Mutating a nanobody against a PaaI family thioesterase

The target is a PaaI family thioesterase from Lactobacillaceae. The binding site spans helical surface, a stretch of strand and neighbouring loops. All structures and binding changes described here are computed predictions, not experimental observations.

Target sequence: MDLIKYLGIETIELTAQKVRLRLAVTPQVSQPAGLVHGGINCVLAETAASLGASYQLDKNQQAVGSQINTSHLCAVRQGWLWVQATPVRQGRRQEVWIARTYQKSPAETTSLSTVTLSIINST

Starting nanobody: QVQLQESGGGLVQPGGSLRLSCAASGSTISDNIVGWYRQAPGKQREPVAISLSSGRLTYAEPVKGRFTISRDNAQNKVYLQMNSLKPEDTAVYYCWLLGTSGYPASWGQGTQVTVSS

Computed backbone of the complex, before any changes:
Amino acid sequence: MDLIKYLGIETIELTAQKVRLRLAVTPQVSQPAGLVHGGINCVLAETAASLGASYQLDKNQQAVGSQINTSHLCAVRQGWLWVQATPVRQGRRQEVWIARTYQKSPAETTSLSTVTLSIINST
Amino acid sequence: QVQLQESGGGLVQPGGSLRLSCAASGSTISDNIVGWYRQAPGKQREPVAISLSSGRLTYAEPVKGRFTISRDNAQNKVYLQMNSLKPEDTAVYYCWLLGTSGYPASWGQGTQVTVSS
Repeated sequence: MDLIKYLGIETIELTAQKVRLRLAVTPQVSQPAGLVHGGINCVLAETAASLGASYQLDKNQQAVGSQINTSHLCAVRQGWLWVQATPVRQGRRQEVWIARTYQKSPAETTSLSTVTLSIINST
Repeated sequence: QVQLQESGGGLVQPGGSLRLSCAASGSTISDNIVGWYRQAPGKQREPVAISLSSGRLTYAEPVKGRFTISRDNAQNKVYLQMNSLKPEDTAVYYCWLLGTSGYPASWGQGTQVTVSS
């Protein structure tokens, strides 16, 4: 069982320009005080950006995360936690994506991430 | 190591039907993103039908209402039912699987579909 399946992360939208995922808030994603662990924001952001960067790559290429920076803006306690990722740059050797977590809409952001991916050839 | 093998391509008249099949090995298709891409002569490879891990299905606009993607998780297979085929559907069709982050997508070898009178 990989981490994405373990956390119950679902892919709701996948294009080269936009990725949306969600998970249900359960004890598996909560810290001891009952709030969603901040690291979950990072997992959602990394996964969304990685899927978007990988979506239309050739079979001899792969996207590998190289950096993530996350600001945790609002606490999350229950319900659904969503992420939306959109690209800032999709270069030949590097992509940069912005990812926002939210519960109601992306404009009501609960965390903000930048994710850098290296595009490597699989020779 | 994931391997994908397509079958079911061939020559068909306009208005006809074909069912493509993709057998997966080395990984299960359940909970993964799977689908079909195609590449016509002189064109870039494009998505045709994608089954997301949520169960949501997406289709390219030219094939909506004519093509249906489905899965058989027990047999680890993905299908593409193609109805009302048109000459512009002529292409090599590829089965495709995108796993979790950090892994490259897996592609089949392709199966030729030719729609011609």

Numbering runs sequentially along each chain, without an antibody scheme. Nanobody residues are identified by position, and compact names such as Y55 always belong to the target. The starting design is the first lead.

The first variant changes three CDR3 residues: W to R at position 96, L to V at position 98 and S to Y at position 101. The tryptophan packs against Y55, the leucine against L51 and S54, and the serine grazes T47. The variant is predicted to destabilize the complex. No reliable pose emerges, perhaps because a charged side chain and a shorter one cover the helix less well.

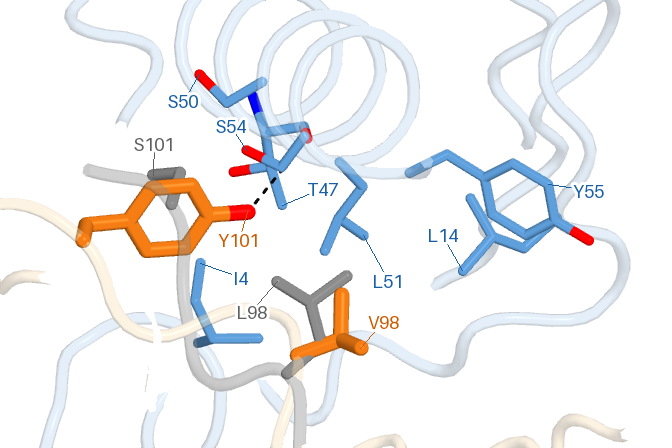
S to Y at position 101 and L to V at position 98 near T47, L51 and S54, with old side chains gray, new ones orange and target residues blue. The close-ups each come from a single predicted structure, whose polar contacts are dashed; the discussion ignores those that don't recur across predictions.

The next mutations are I to W at position 33 (CDR1), S to I at position 54 (CDR2) and T to H at position 100 (CDR3). The original residues respectively pack against T11 and L14, hydrogen-bond to the T11 backbone, and rest on D2 and I4. This is a much poorer predicted binder. Its placement is uncertain, but added bulk and a missing hydroxyl are plausible causes.

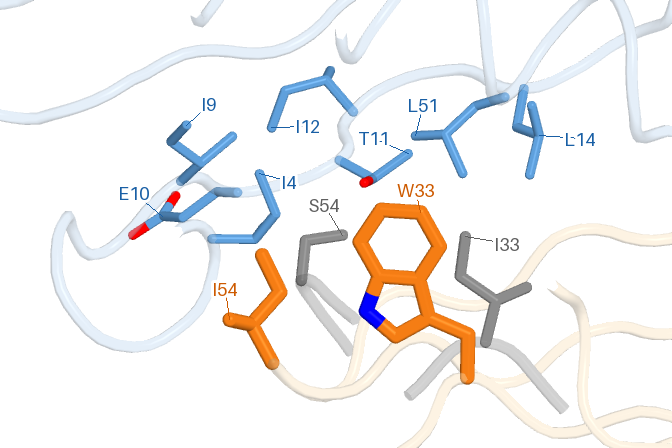
I to W at position 33 and S to I at position 54 near T11 and L14.

Another variant combines I to A at position 33, L to F at position 52 and G to N at position 99. The isoleucine and leucine share T11 and L14, the leucine also reaches E13, and the glycine brushes L51. The calculation strongly disfavors it and settles on no pose. Shrinking one side chain while enlarging its partner may spoil their joint fit.

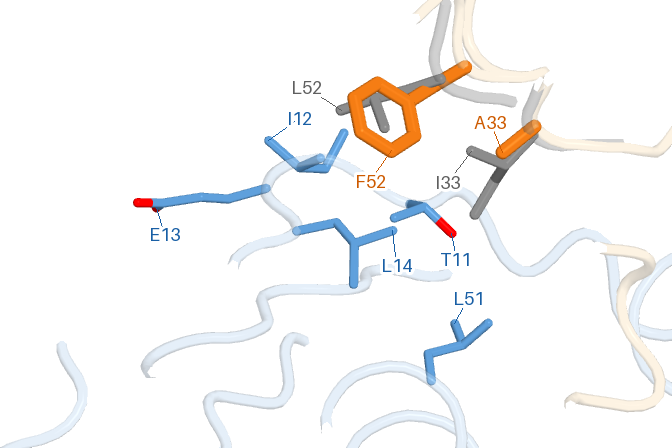
L to F at position 52 and I to A at position 33 near T11 and L14, with the variant laid onto the earlier pose.

In CDR2, I to P at position 50 accompanies R to Q at position 56. The isoleucine skims Y55, and the arginine hydrogen-bonds to the I12 backbone near the like-charged R20. The pair is predicted to be very harmful, leaving no dependable pose. Proline may distort the nanobody's strand, outweighing any relief of repulsion.

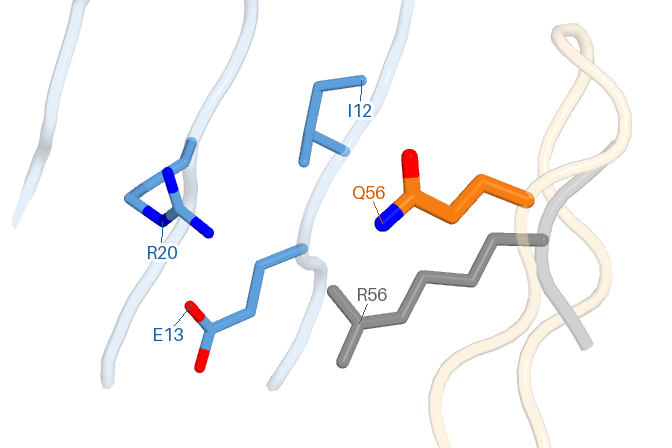
R to Q at position 56 near I12 and R20.

Next come I to L at position 33, S to Q at position 101 and G to L at position 102. These replace the packing on T11 and L14, a faint contact with T47, and faint contacts with S50 and A63. The modelled interface deteriorates. With no trustworthy pose, crowding at the former glycine is only a guess.

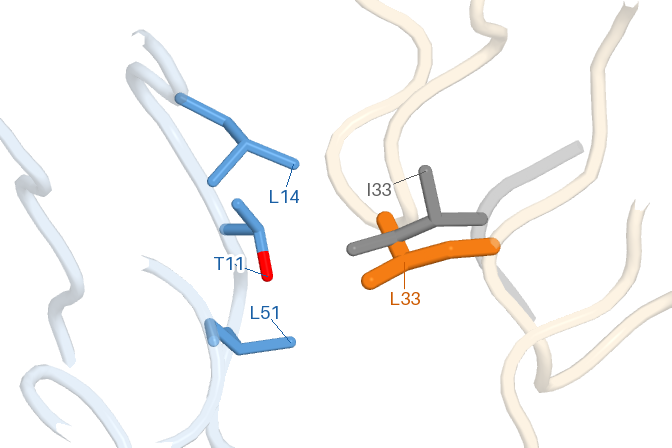
I to L at position 33 near T11, L14 and L51.

D to K at position 31 replaces CDR1's salt-bridge partner for K5. With it come L to T at position 98, against L51 and S54, and S to Y at position 101, beside T47. The complex is predicted to be greatly destabilized. The pose is unresolved, though lysine facing lysine and a polar group facing L51 could both be costly.

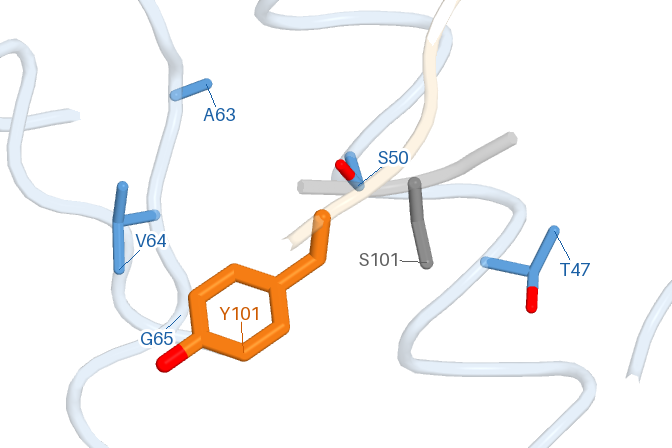
S to Y at position 101 near T47, S50 and A63.

A related variant has D to Q at position 31, T to N at position 100 and S to Y at position 101, altering the contacts with K5, with D2 and I4, and with T47. It is a poorer predicted binder, again without a clear pose. Glutamine cannot keep the salt bridge, although the tyrosine, common to three disfavored variants, is also suspect.

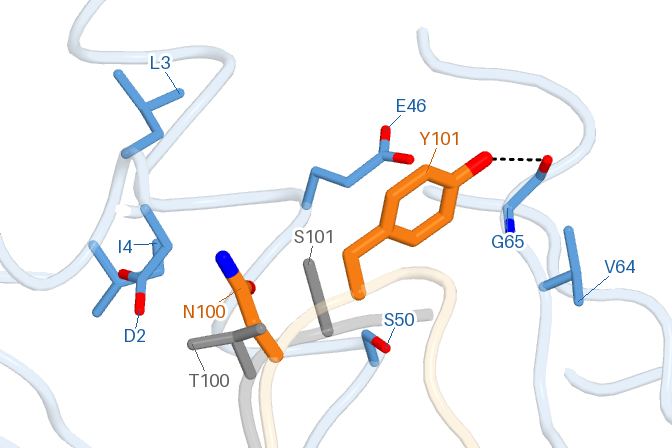
T to N at position 100 and S to Y at position 101 near D2, I4 and S50.

S to T at position 53 is paired with A to L at position 105. The serine hydrogen-bonds to the side chain and backbone of T11, while the alanine has no lasting contact. The modelled interface improves greatly, and this variant becomes the current lead. The threonine makes no steady contact, but the leucine packs against L57. Framework arginine 45 gains a salt bridge to D58, glycine 102 a backbone hydrogen bond to S54, and tyrosine 103 replaces proline 104 against Q62. A better seat on the target's loop may explain the gain, though neither mutation is tested alone.

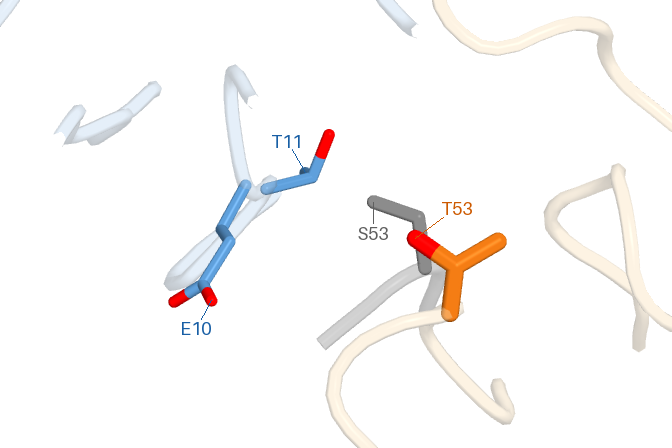
S to T at position 53 near E10 and T11.

This lead receives R to V at position 56, T to V at position 100 and G to T at position 102. The arginine lies near R20, the threonine lightly touches I4, T11, T47 and L51, and the glycine bonds to S54. The calculation disfavors the variant. Valine 100 packs against I4 and L51, but the S54 bond and the packing on L57 and Q62 disappear, suggesting that CDR3 shifts.

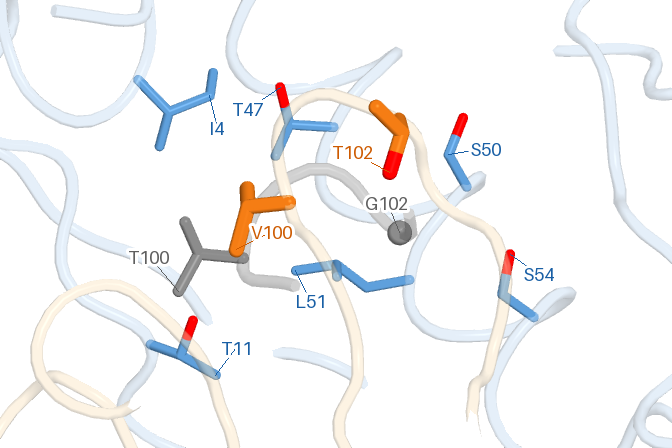
T to V at position 100 and G to T at position 102 near I4, L51 and S54.

Another variant carries only T to V at position 100 and G to T at position 102, changing the same light contacts and S54 bond. It is a far poorer predicted binder than the lead. The bond and the L57 and Q62 packing again vanish, and the valine only grazes the target. Valine 56 thus appears to have softened the previous loss, possibly by removing a charge near R20.

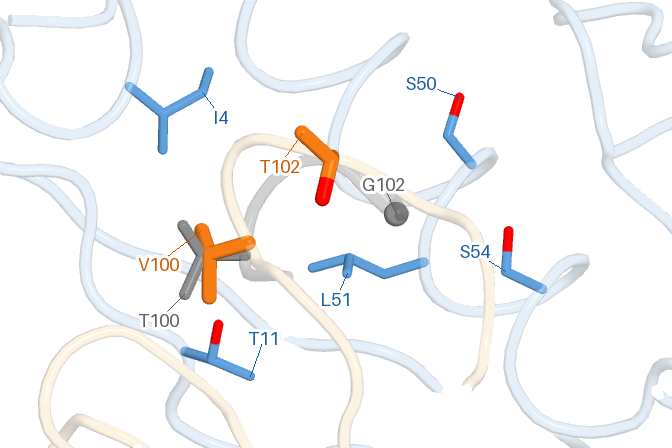
T to V at position 100 and G to T at position 102 near I4, S50 and L51.

R to E at position 56 reverses the charge near R20, while G to T at position 102 replaces the glycine bonded to S54. The modelled interface deteriorates sharply. The glutamate forms no salt bridge and merely brushes I12, so it seemingly cannot offset the same CDR3 losses.

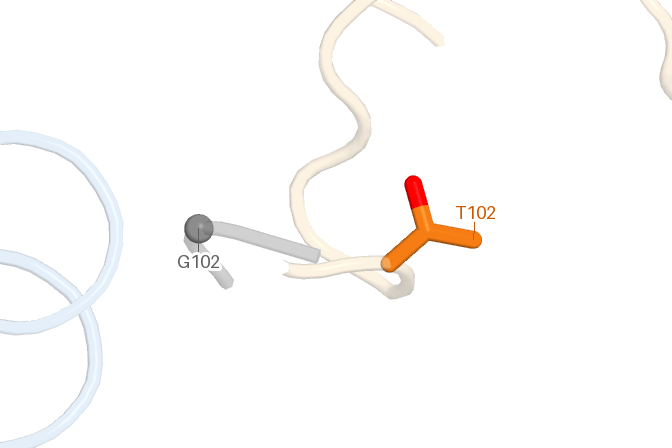
G to T at position 102, with the old binder laid onto the new pose and no target residue close enough to draw.

I to V at position 29, a CDR1 residue without steady contacts, joins T to V at position 100, lightly touching I4 and its neighbours. The pair is predicted to be harmless but no real improvement, so the lead stays. Valine 29 stays clear of the target and valine 100 packs against I4. This tolerance points to threonine 102 as the likelier source of the recent losses.

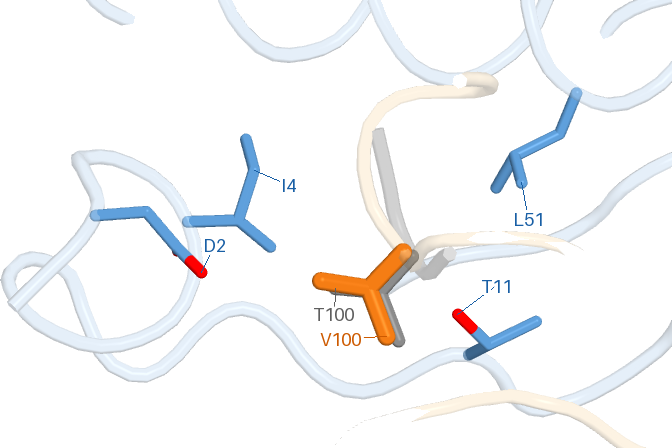
T to V at position 100 near I4 and L51.

L to V at position 52 shortens a side chain lying across T11, I12 and E13. It comes with T to V at position 100, near I4, and G to T at position 102, at the S54 bond. The variant is predicted to destabilize the complex severely. Valine 52 reaches only T11, and the S54 bond and L57 packing are lost, so this shorter side chain offers no apparent rescue.

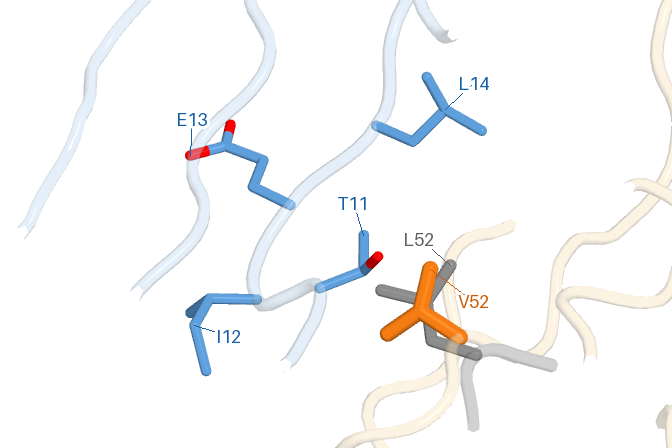
L to V at position 52 near T11, I12, E13 and L14.

L to Y at position 52, R to E at position 56 and T to S at position 100 alter the residues facing T11 to E13, R20 and I4, respectively. The calculation strongly disfavors them. Tyrosine keeps the strand contacts, adds L14 and hydrogen-bonds to its backbone, while isoleucine 33 loses L14. The glutamate again finds no salt bridge, and serine packs against I4. These contacts do not explain so large a loss.

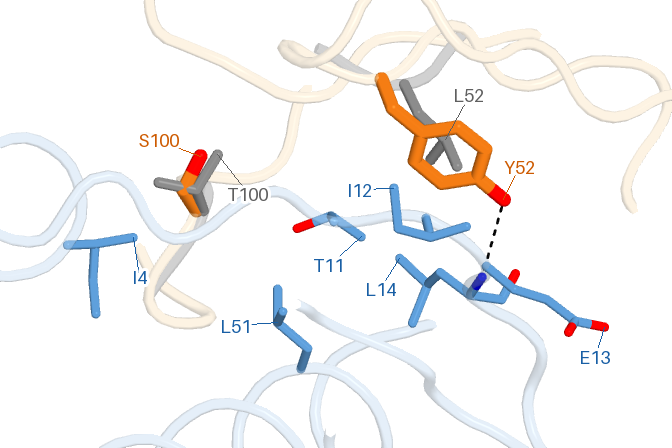
L to Y at position 52 and T to S at position 100 near I4, T11 and L14.

S to P at position 54, G to R at position 99 and L to P at position 105 replace residues that bond to the T11 backbone, graze L51 and pack against L57. Together they are predicted to be very harmful. Proline 54 rests on E10 without that bond, while the other two keep their predecessors' contacts. The D58 salt bridge breaks, perhaps because the prolines reshape the loops.

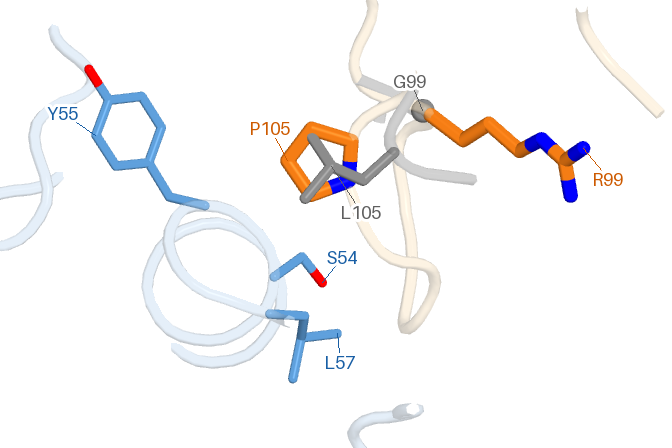
L to P at position 105 and G to R at position 99 near S54, Y55 and L57, with the old binder laid onto the new pose.

G to I at position 102 and L to Y at position 105 enlarge the residues meeting S54 and L57. The result is a much poorer predicted binder with no credible pose. There may be too little room for both.

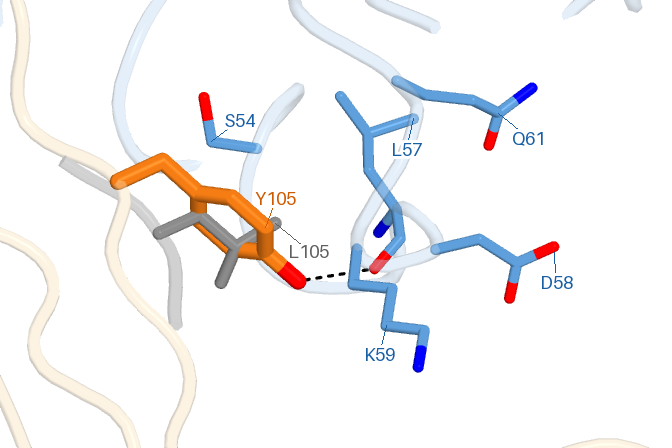
L to Y at position 105 near L57, D58 and K59.

G to S at position 99, beside L51, is combined with T to V at position 100, near I4, and G to T at position 102, at the S54 bond. This variant is predicted to stabilize the complex and becomes the current lead. Valine packs against I4 and L51, isoleucine 33 gains L51, and positions 53 and 54 make backbone hydrogen bonds with T11, although the glycine's S54 bond and the L57 and Q62 packing go. Without serine 99, the same pair was strongly disfavored, so the serine makes the difference here. It still only grazes L51 and may act by shaping the loop.

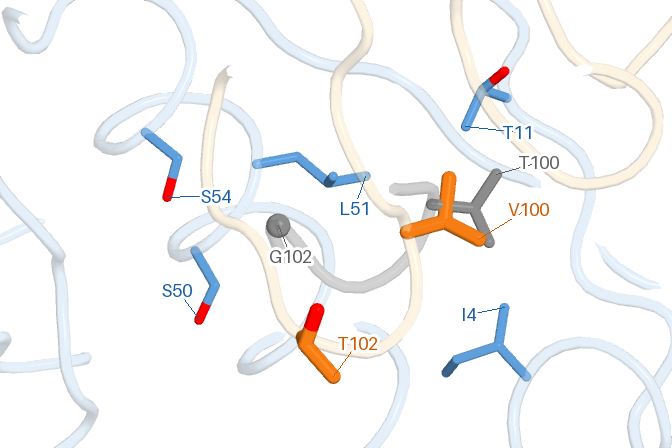
T to V at position 100 and G to T at position 102 near I4, L51 and S54.

This lead is the best design overall, a far better predicted binder than the start, with a confidently modelled interface. It carries threonine 53, serine 99, valine 100, threonine 102 and leucine 105.

Final nanobody: QVQLQESGGGLVQPGGSLRLSCAASGSTISDNIVGWYRQAPGKQREPVAISLTSGRLTYAEPVKGRFTISRDNAQNKVYLQMNSLKPEDTAVYYCWLLSVSTYPLSWGQGTQVTVSS

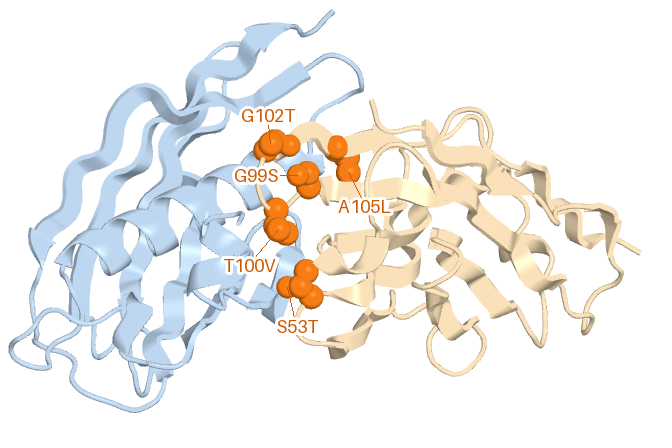
The final complex, with the target pale blue, the nanobody pale orange and side chains that differ from the start as orange spheres.

The predictions favor a nonpolar cover over I4, L51 and Y55, supplied by isoleucines 33 and 50, tryptophan 96, leucines 98 and 105, valine 100 and tyrosine 103. Along the target's strand, they favor leucine at position 52 and small hydroxyl residues at positions 53 and 54 that bond to T11. At the edges, aspartate 31 pairs with K5 and arginine 45 with D58, while serine 101 bonds to D2 and tryptophan 107 rests on K59.

Threonine 102 is favored only alongside serine 99. The calculation disfavors variants with prolines at positions 50, 54 or 105, large residues at positions 99, 101 or 102, glutamate at position 56, or replacements at positions 31, 33, 52 or 98. Because these mutations come in groups, each is a caution rather than an isolated effect.